# Shaping a nanobody against HypC/HupF

The target, the bacterial hydrogenase assembly chaperone HypC/HupF: MCLAIPGKIKRIFDDNTAEIQIGGIIKKANLDLIPKIKVGDYVLLHAGFAIEVIDQKEALKIFRAWEGKID

The starting binder, a 120-residue nanobody: QVQLQESGGGLVQAGGSLRLSCAASGSISSSDAMGWYRQAPGKQRELVAAILPGGLAVYANSVKGRFTISRDNAANTVYLQMNSLKPEDTAVYYCNVIKLLSDDRFESYWGQGTQVTVSS

Structure prediction before any mutation:
């Protein structure tokens, strides 16, 4: 399983891409693989693509595990 | 540019299987996502399955456990193995490639579609 990182949708653009907040940084991601998504949703990211909508509780759990791998 | 050609569609009895293929021509890399969408009459096009860089596969909930996506990078071809087919799987299936460009931009390419019909 490749690593996936959680992020929060901050802004959605007309080309179905979004700004995703990951801790203190913003990254752009493609939303084409997820039906119906809105600002404020939490998603898992892989290779620049959002792959799954998750709830905030699950995102926090994954993010804390991910934080142990950031230097 | 990328050109996509689907094949493998047809008529099949419920419970049967089909394998779709999509051959891509042009500039395709392991950094691109490839996948399948489908559109039934009167419905919106929906994701069926996609395979992402690194080989991660994602599936619509309605096909998990029945469909398998795979990719042959040497042949620039993506496959969709469809098992345990149901009448509700009847749709035109479209191949899709999403290219990630070097500046966080994306380009999307579509095939013309192949009809899959599942009879009860």
């Amino acid at each position: 399983m490749c690593l996936a990182i959680p992020g929060k949708i901050k802004r959605i653009f007309d080309d179905n891409t979004a700004e995703i907040q990951i801790g203190g940084i913003i990254k752009k991601a493609n939303l084409d693989l997820i039906p119906k998504i809105k600002v404020g949703d939490y998603v898992l990211l892989h290779a620049g693509f959002a792959i799954e909508v998750i709830d905030q509780k699950e995102a926090l759990k994954i993010f804390r595990a991910w934080e142990g791998k950031i230097d | 540019q990328v050109q996509l050609q689907e094949s493998g569609g047809g008529l099949v009895q419920a419970g049967g299987s089909l394998r779709l293929s999509c051959a891509a021509s042009g500039s395709i890399s392991s950094s691109d996502a490839m996948g399948w969408y489908r559109q039934a009459p009167g419905k919106q096009r929906e994701l069926v399955a996609a395979i992402l860089p690194g080989g991660l596969a994602v599936y619509a909930n309605s096909v998990k456990g029945r469909f398998t996506i795979s990719r042959d990078n040497a042949a620039n071809t993506v496959y969709l193995q469809m098992n345990s087919l149901k009448p509700e799987d009847t749709a035109v299936y479209y191949c899709n490639v999403i290219k990630l460009l070097s500046d966080d931009r994306f380009e999307s390419y579509w095939g013309q579609g192949t009809q899959v019909t599942v009879s009860s």

The site combines the target's strand residues Thr17, Lys28, Ala29, Asn30, His46, Phe49 and Ile51 with its loop residues Leu3, Asp32, Leu33, Ala47 and Gly48. Numbering is sequential along each chain and follows no antibody scheme.

All structures and binding effects here are computed rather than measured. Each mutant is made from, and compared with, the best design so far, called the reference. Changes are always in the binder.

## The CDR2 and CDR3 loops

Problem: Following Leu52→Phe, Leu100→Gln and Asp103→Ala, how does the binder compare with the reference?

Solution: It is predicted to bind worse. In CDR2, Leu52 rests against the target's Leu33, His46 and Phe49. In CDR3, Leu100 grazes target Ala47 and Asp103 has no steady partner. The mutant cannot be placed reliably, so no single change takes the blame.

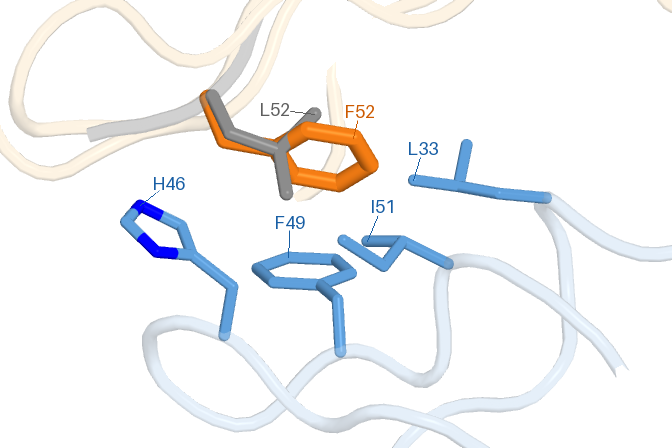
Leu52→Phe laid onto the reference pose, with the old side chain gray, the new one orange, and target Leu33, His46, Phe49 and Ile51 blue. The close-ups each come from a single predicted structure, whose polar contacts are dashed; the text counts only contacts that most of the models share.

Problem: Is the mutant with Pro53→Arg, Leu100→Pro and Phe106→Leu affinity-enhancing, affinity-reducing or neutral?

Solution: Affinity-reducing, by prediction. The backbone of binder Pro53 hydrogen-bonds to target His46, while Phe106 in CDR3 lies across target Thr17, Ala29, Asn30 and Phe49. Moving prolines may reshape both loops, and leucine offers less surface than phenylalanine, but the new pose is uncertain.

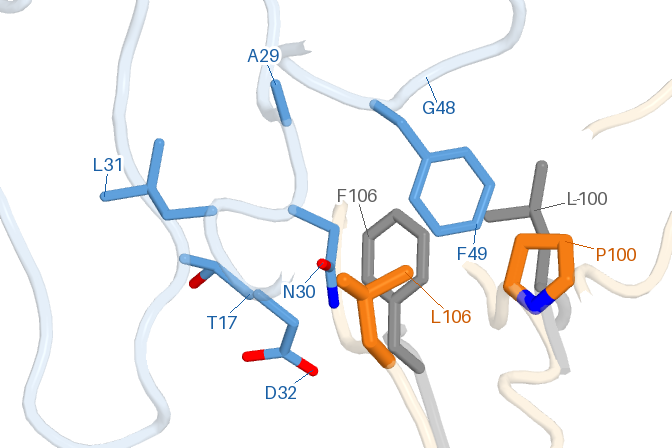
Phe106→Leu and Leu100→Pro laid onto the reference pose, with target residues including Thr17, Asn30 and Phe49.

Problem: Is binding diminished, enhanced or unchanged by Phe106→Leu alone?

Solution: Predicted binding is diminished, and no dependable pose emerges. Leucine is still hydrophobic, which suggests that the target patch around Ala29 and Phe49 needs the breadth of a flat ring.

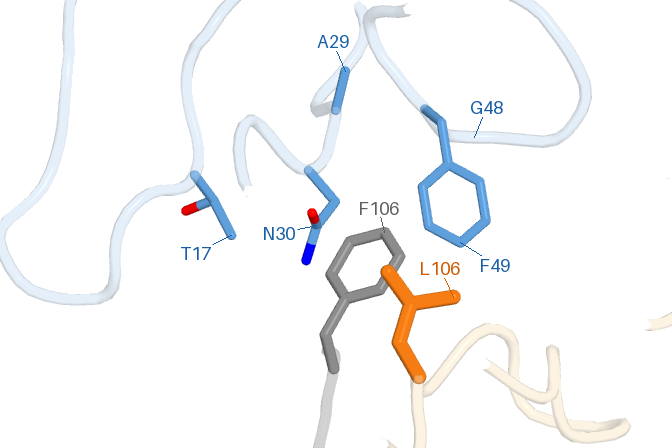
Phe106→Leu beside target Thr17, Ala29, Asn30, Gly48 and Phe49.

Problem: Which bin fits Gly54→Ser with Leu100→Gln and Asp103→Ala: stronger binder, weaker binder or no change?

Solution: Stronger binder, as modelled, and this becomes the reference. Gly54 had no steady partner, whereas Ser54 hydrogen-bonds to target His46. Binder Gln100 and Ala103 only brush target Gly48 and Lys28, respectively.

Elsewhere in CDR2, Leu56 gains target Cys2 and Ile51, Leu52 leaves target Leu33, and Pro53 loses its hold on target His46 and Ala47. A small hydroxyl suits a histidine partner and may explain the gain, although serine is never tested alone.

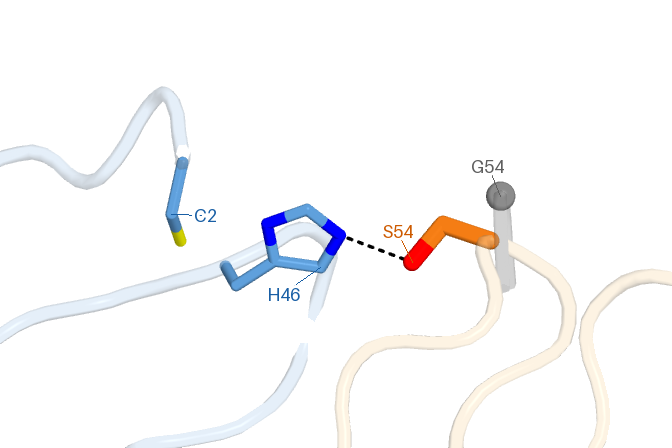
Gly54→Ser beside target Cys2 and His46.

## CDR3 and CDR1

Problem: What is the verdict on Ser31→Asp, Ile98→Phe and Asp104→Ile?

Solution: Unfavorable: much weaker predicted binding. Ser31 in CDR1 skims target Phe49, binder Ile98 sits against target Asp32 and Phe49, and binder Asp104 forms a salt bridge with target Lys28. Isoleucine cannot keep that charge pair, and a ring at 98 may crowd the interface. Without a trustworthy pose, both explanations remain guesses.

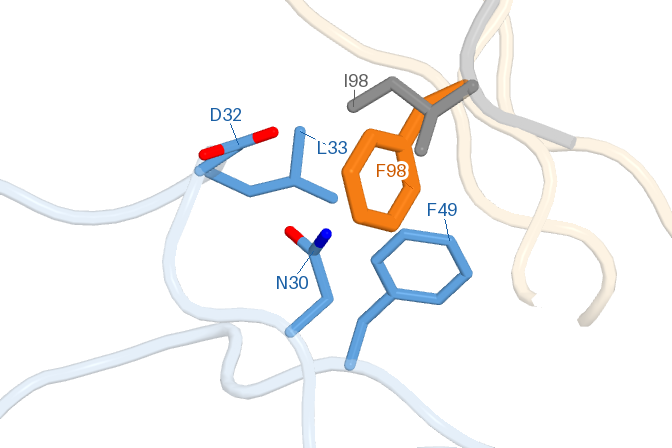
Ile98→Phe laid onto the reference pose, with target Asn30, Asp32, Leu33 and Phe49.

Problem: How does Phe106→Leu compare when made in the present reference?

Solution: It is again predicted to bind worse, with its placement unresolved. The ring's contacts with target Thr17, Ala29, Asn30 and Phe49 appear to matter in both backgrounds.

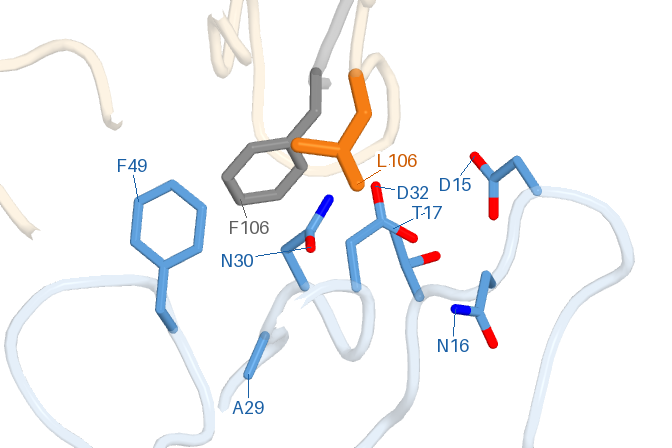
Phe106→Leu laid onto the reference pose, with target residues including Thr17, Ala29, Asn30 and Phe49.

Problem: How would you classify the mutant with Ser31→Ala, Ala103→Thr and Phe106→Val?

Solution: Strongly affinity-reducing, as computed. Binder Ser31 and Ala103 make only glancing contacts, so suspicion falls on shrinking Phe106, since valine would cover even less of the target than leucine. The changes come together, however, and the new contacts are unknown.

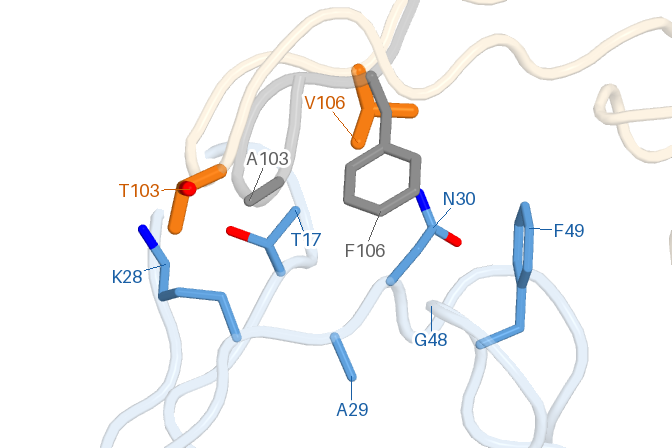
Phe106→Val and Ala103→Thr laid onto the reference pose, with target residues including Thr17, Lys28 and Phe49.

Problem: Does Gln100→Tyr diminish, enhance or preserve binding?

Solution: Predicted binding is greatly diminished. Binder Gln100 merely brushes target Gly48, and the mutant has no reliable pose. Tyrosine may be too bulky here, but the contacts do not explain so large a loss.

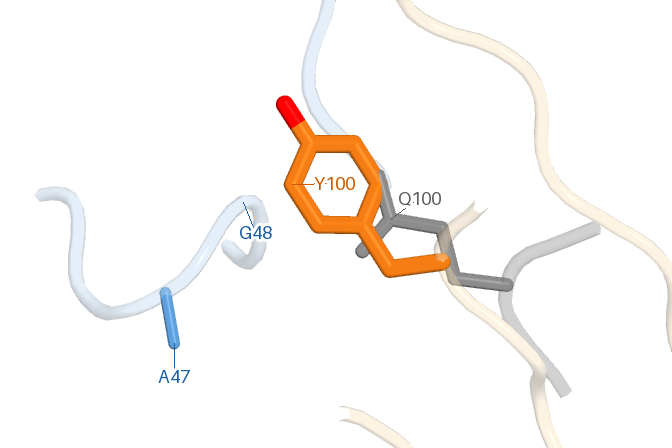
Gln100→Tyr beside target Ala47 and Gly48.

## CDR2 and its surroundings

Problem: Does Pro53→Leu sort as a stronger binder, a weaker binder or no change?

Solution: A stronger binder, by prediction, and it is carried forward. Neither residue touches the target steadily, and the only contact difference is that binder Leu56 leaves target Cys2. The contacts do not explain the gain, though removing proline's backbone constraint might let CDR2 settle differently.

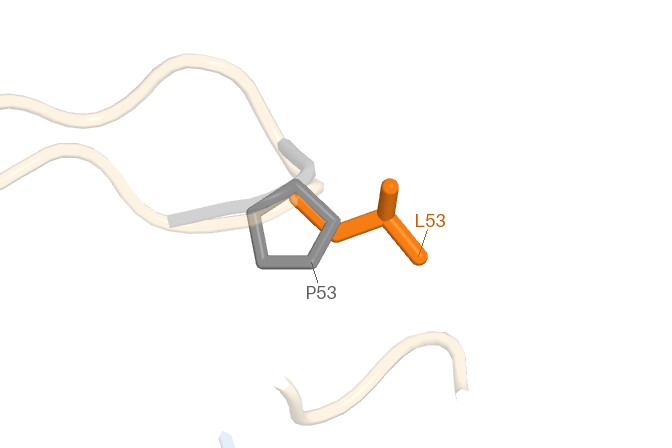
Pro53→Leu, with no target residue close enough to draw.

Problem: What is the verdict on Ala33→Met, Ser54→Thr and Ala103→Tyr?

Solution: Unfavorable, with far weaker binding expected. Ala33 in CDR1 nestles against target Phe49, and binder Ser54 hydrogen-bonds to target His46. Every change adds bulk, which could crowd the ring or disturb the bond, but no clear pose settles the matter.

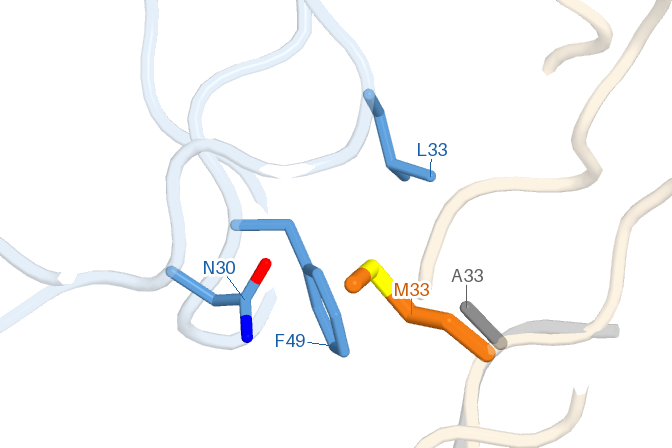
Ala33→Met laid onto the reference pose, with target Asn30, Leu33 and Phe49.

Problem: Following Leu52→Pro, Leu56→Asn and Phe106→Gln, how does the binder compare?

Solution: It is predicted to bind far worse. Between them, the binder's Leu52 and Leu56 cover target His46, Phe49 and Ile51, and its Phe106 also meets target Phe49. The mutant's placement is uncertain, but it probably sacrifices hydrophobic packing in both loops.

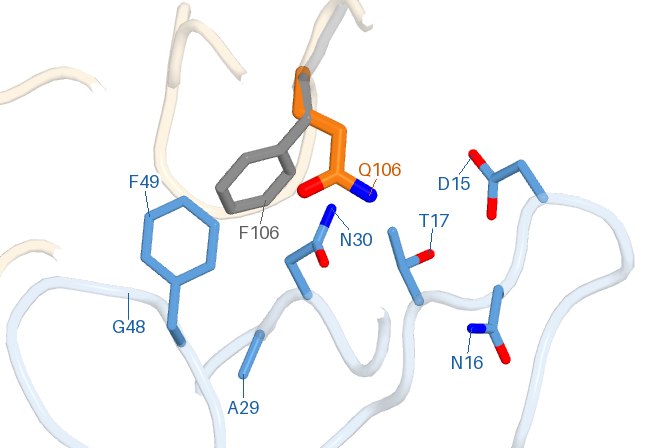
Phe106→Gln laid onto the reference pose, with target residues including Thr17, Ala29, Asn30 and Phe49.

Problem: Are Ala50→Ile, Leu52→Trp and Val58→Thr together affinity-enhancing, affinity-reducing or neutral?

Solution: Sharply affinity-reducing, in the prediction. Binder Ala50 touches target Leu33, and binder Val58 touches target Ile51. Isoleucine and tryptophan may overfill this region, while threonine brings a hydroxyl to a nonpolar contact. No firm pose distinguishes these possibilities.

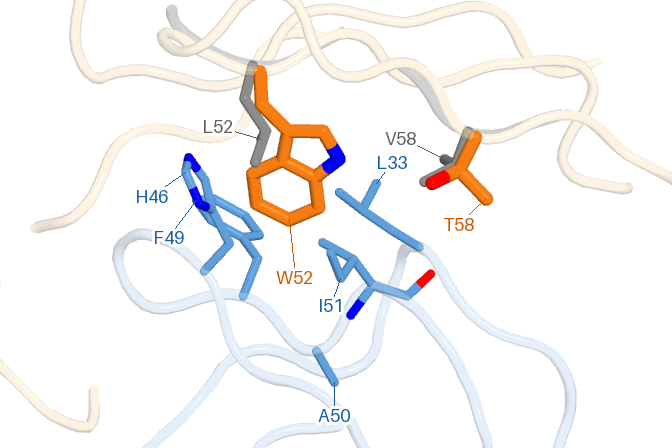
Leu52→Trp and Val58→Thr laid onto the reference pose, with target residues including Leu33, His46, Phe49 and Ile51.

Problem: Is binding diminished, enhanced or unchanged with Ala33→Phe, Ala50→His and Asp104→Asn?

Solution: Computed binding is severely diminished. The binder's Ala33 and Ala50 already reach target Phe49 and Leu33 with just a methyl group each, so rings may not fit. Asparagine also removes the negative charge beside target Lys28. The mutant's own contacts cannot be established.

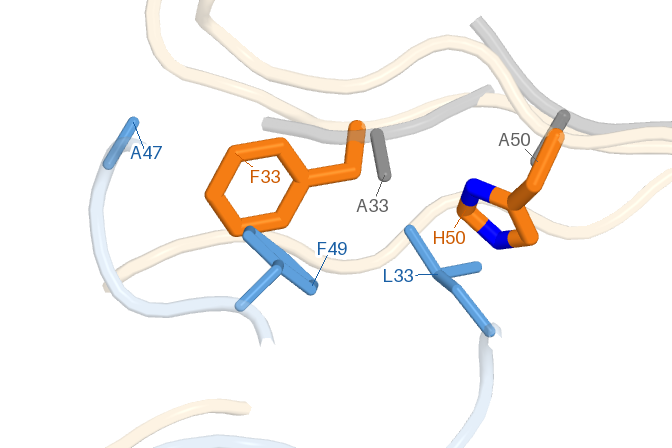
Ala33→Phe and Ala50→His laid onto the reference pose, with target Leu33, Ala47 and Phe49.

## Facing the target's Phe49 and Lys28

Problem: Which bin fits Leu52→Phe alone: stronger binder, weaker binder or no change?

Solution: A far stronger binder, as predicted, and the new reference. Binder Leu52 meets target His46 and Phe49, and phenylalanine keeps these while reaching target Leu33 and Ile51. Binder Val58 also gains target Leu33, although framework Tyr37 loses its hydrogen bond to the backbone of target Asp32.

The ring seems to fill this largely hydrophobic patch better, but context matters. The first mutant also carries Phe52 yet is predicted to bind worse than the start. It differs from this design only in having Pro53 and Gly54, so the benefit probably depends on the adjoining loop.

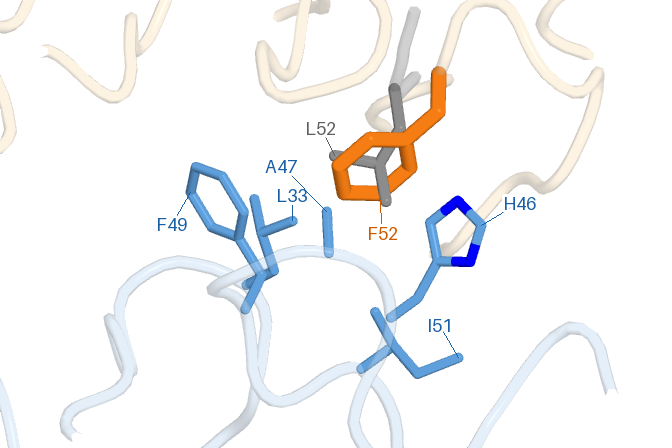
Leu52→Phe beside target Leu33, His46, Ala47, Phe49 and Ile51.

Problem: What is the verdict on Ala103→Pro?

Solution: Indifferent: no real change in predicted binding, so Ala103 stays. Both residues only graze target Lys28, suggesting that this CDR3 position contributes little directly.

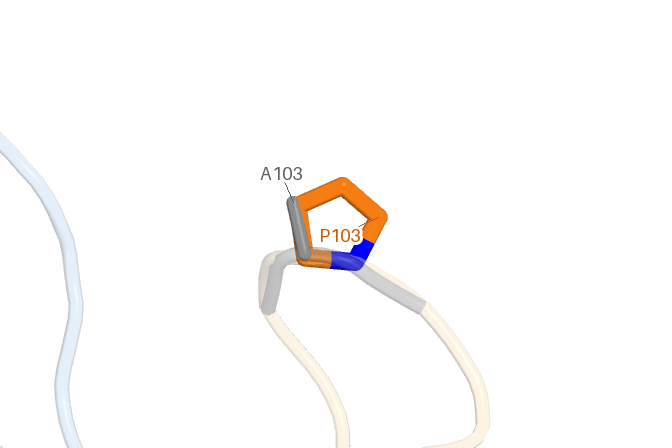
Ala103→Pro, with no target residue near enough to draw.

Problem: Following Phe52→Met, how does the binder compare with the reference?

Solution: It is predicted to bind worse, so Phe52 stays. Methionine keeps target His46 and Phe49 but misses Leu33 and Ile51, and binder Val58 also loses target Leu33. A slim, flexible chain apparently cannot span the patch as the ring does.

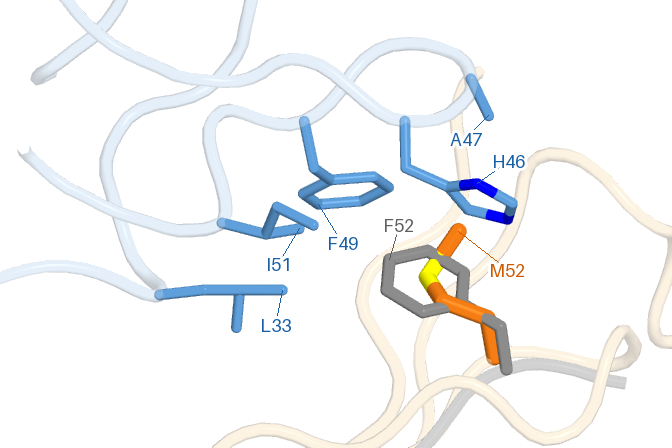
Phe52→Met beside target Leu33, His46, Ala47, Phe49 and Ile51.

## The whole interface

The best design carries Leu52→Phe, Pro53→Leu, Gly54→Ser, Leu100→Gln and Asp103→Ala. It is predicted to bind far better than the start, with a confidently modelled interface.

Its sequence: QVQLQESGGGLVQAGGSLRLSCAASGSISSSDAMGWYRQAPGKQRELVAAIFLSGLAVYANSVKGRFTISRDNAANTVYLQMNSLKPEDTAVYYCNVIKQLSADRFESYWGQGTQVTVSS

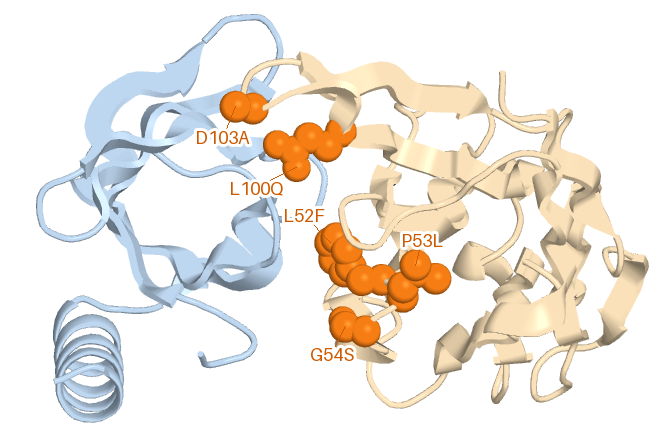
The final complex, with the target pale blue, the binder pale orange and the changed side chains as orange spheres.

The predictions favor a binder that brings phenylalanines at 52 and 106 to the target's Phe49. Binder Phe106 extends over target Thr17, Ala29, Asn30 and Gly48. Binder Phe52 extends over target Leu33, His46 and Ile51, and is favored in the company of Leu53 and the hydrogen-bonding Ser54.

Around these, the favored binder keeps aliphatic Leu47, Leu56, Val58 and Ile98, small alanines at 33 and 50, and Asp104 beside target Lys28, though none of these is tested alone. The predictions argue against replacing either ring with a nonaromatic side chain or putting tyrosine at 100. More tentatively, they discourage bulk at 33 and 50 and polar side chains at 56 and 58.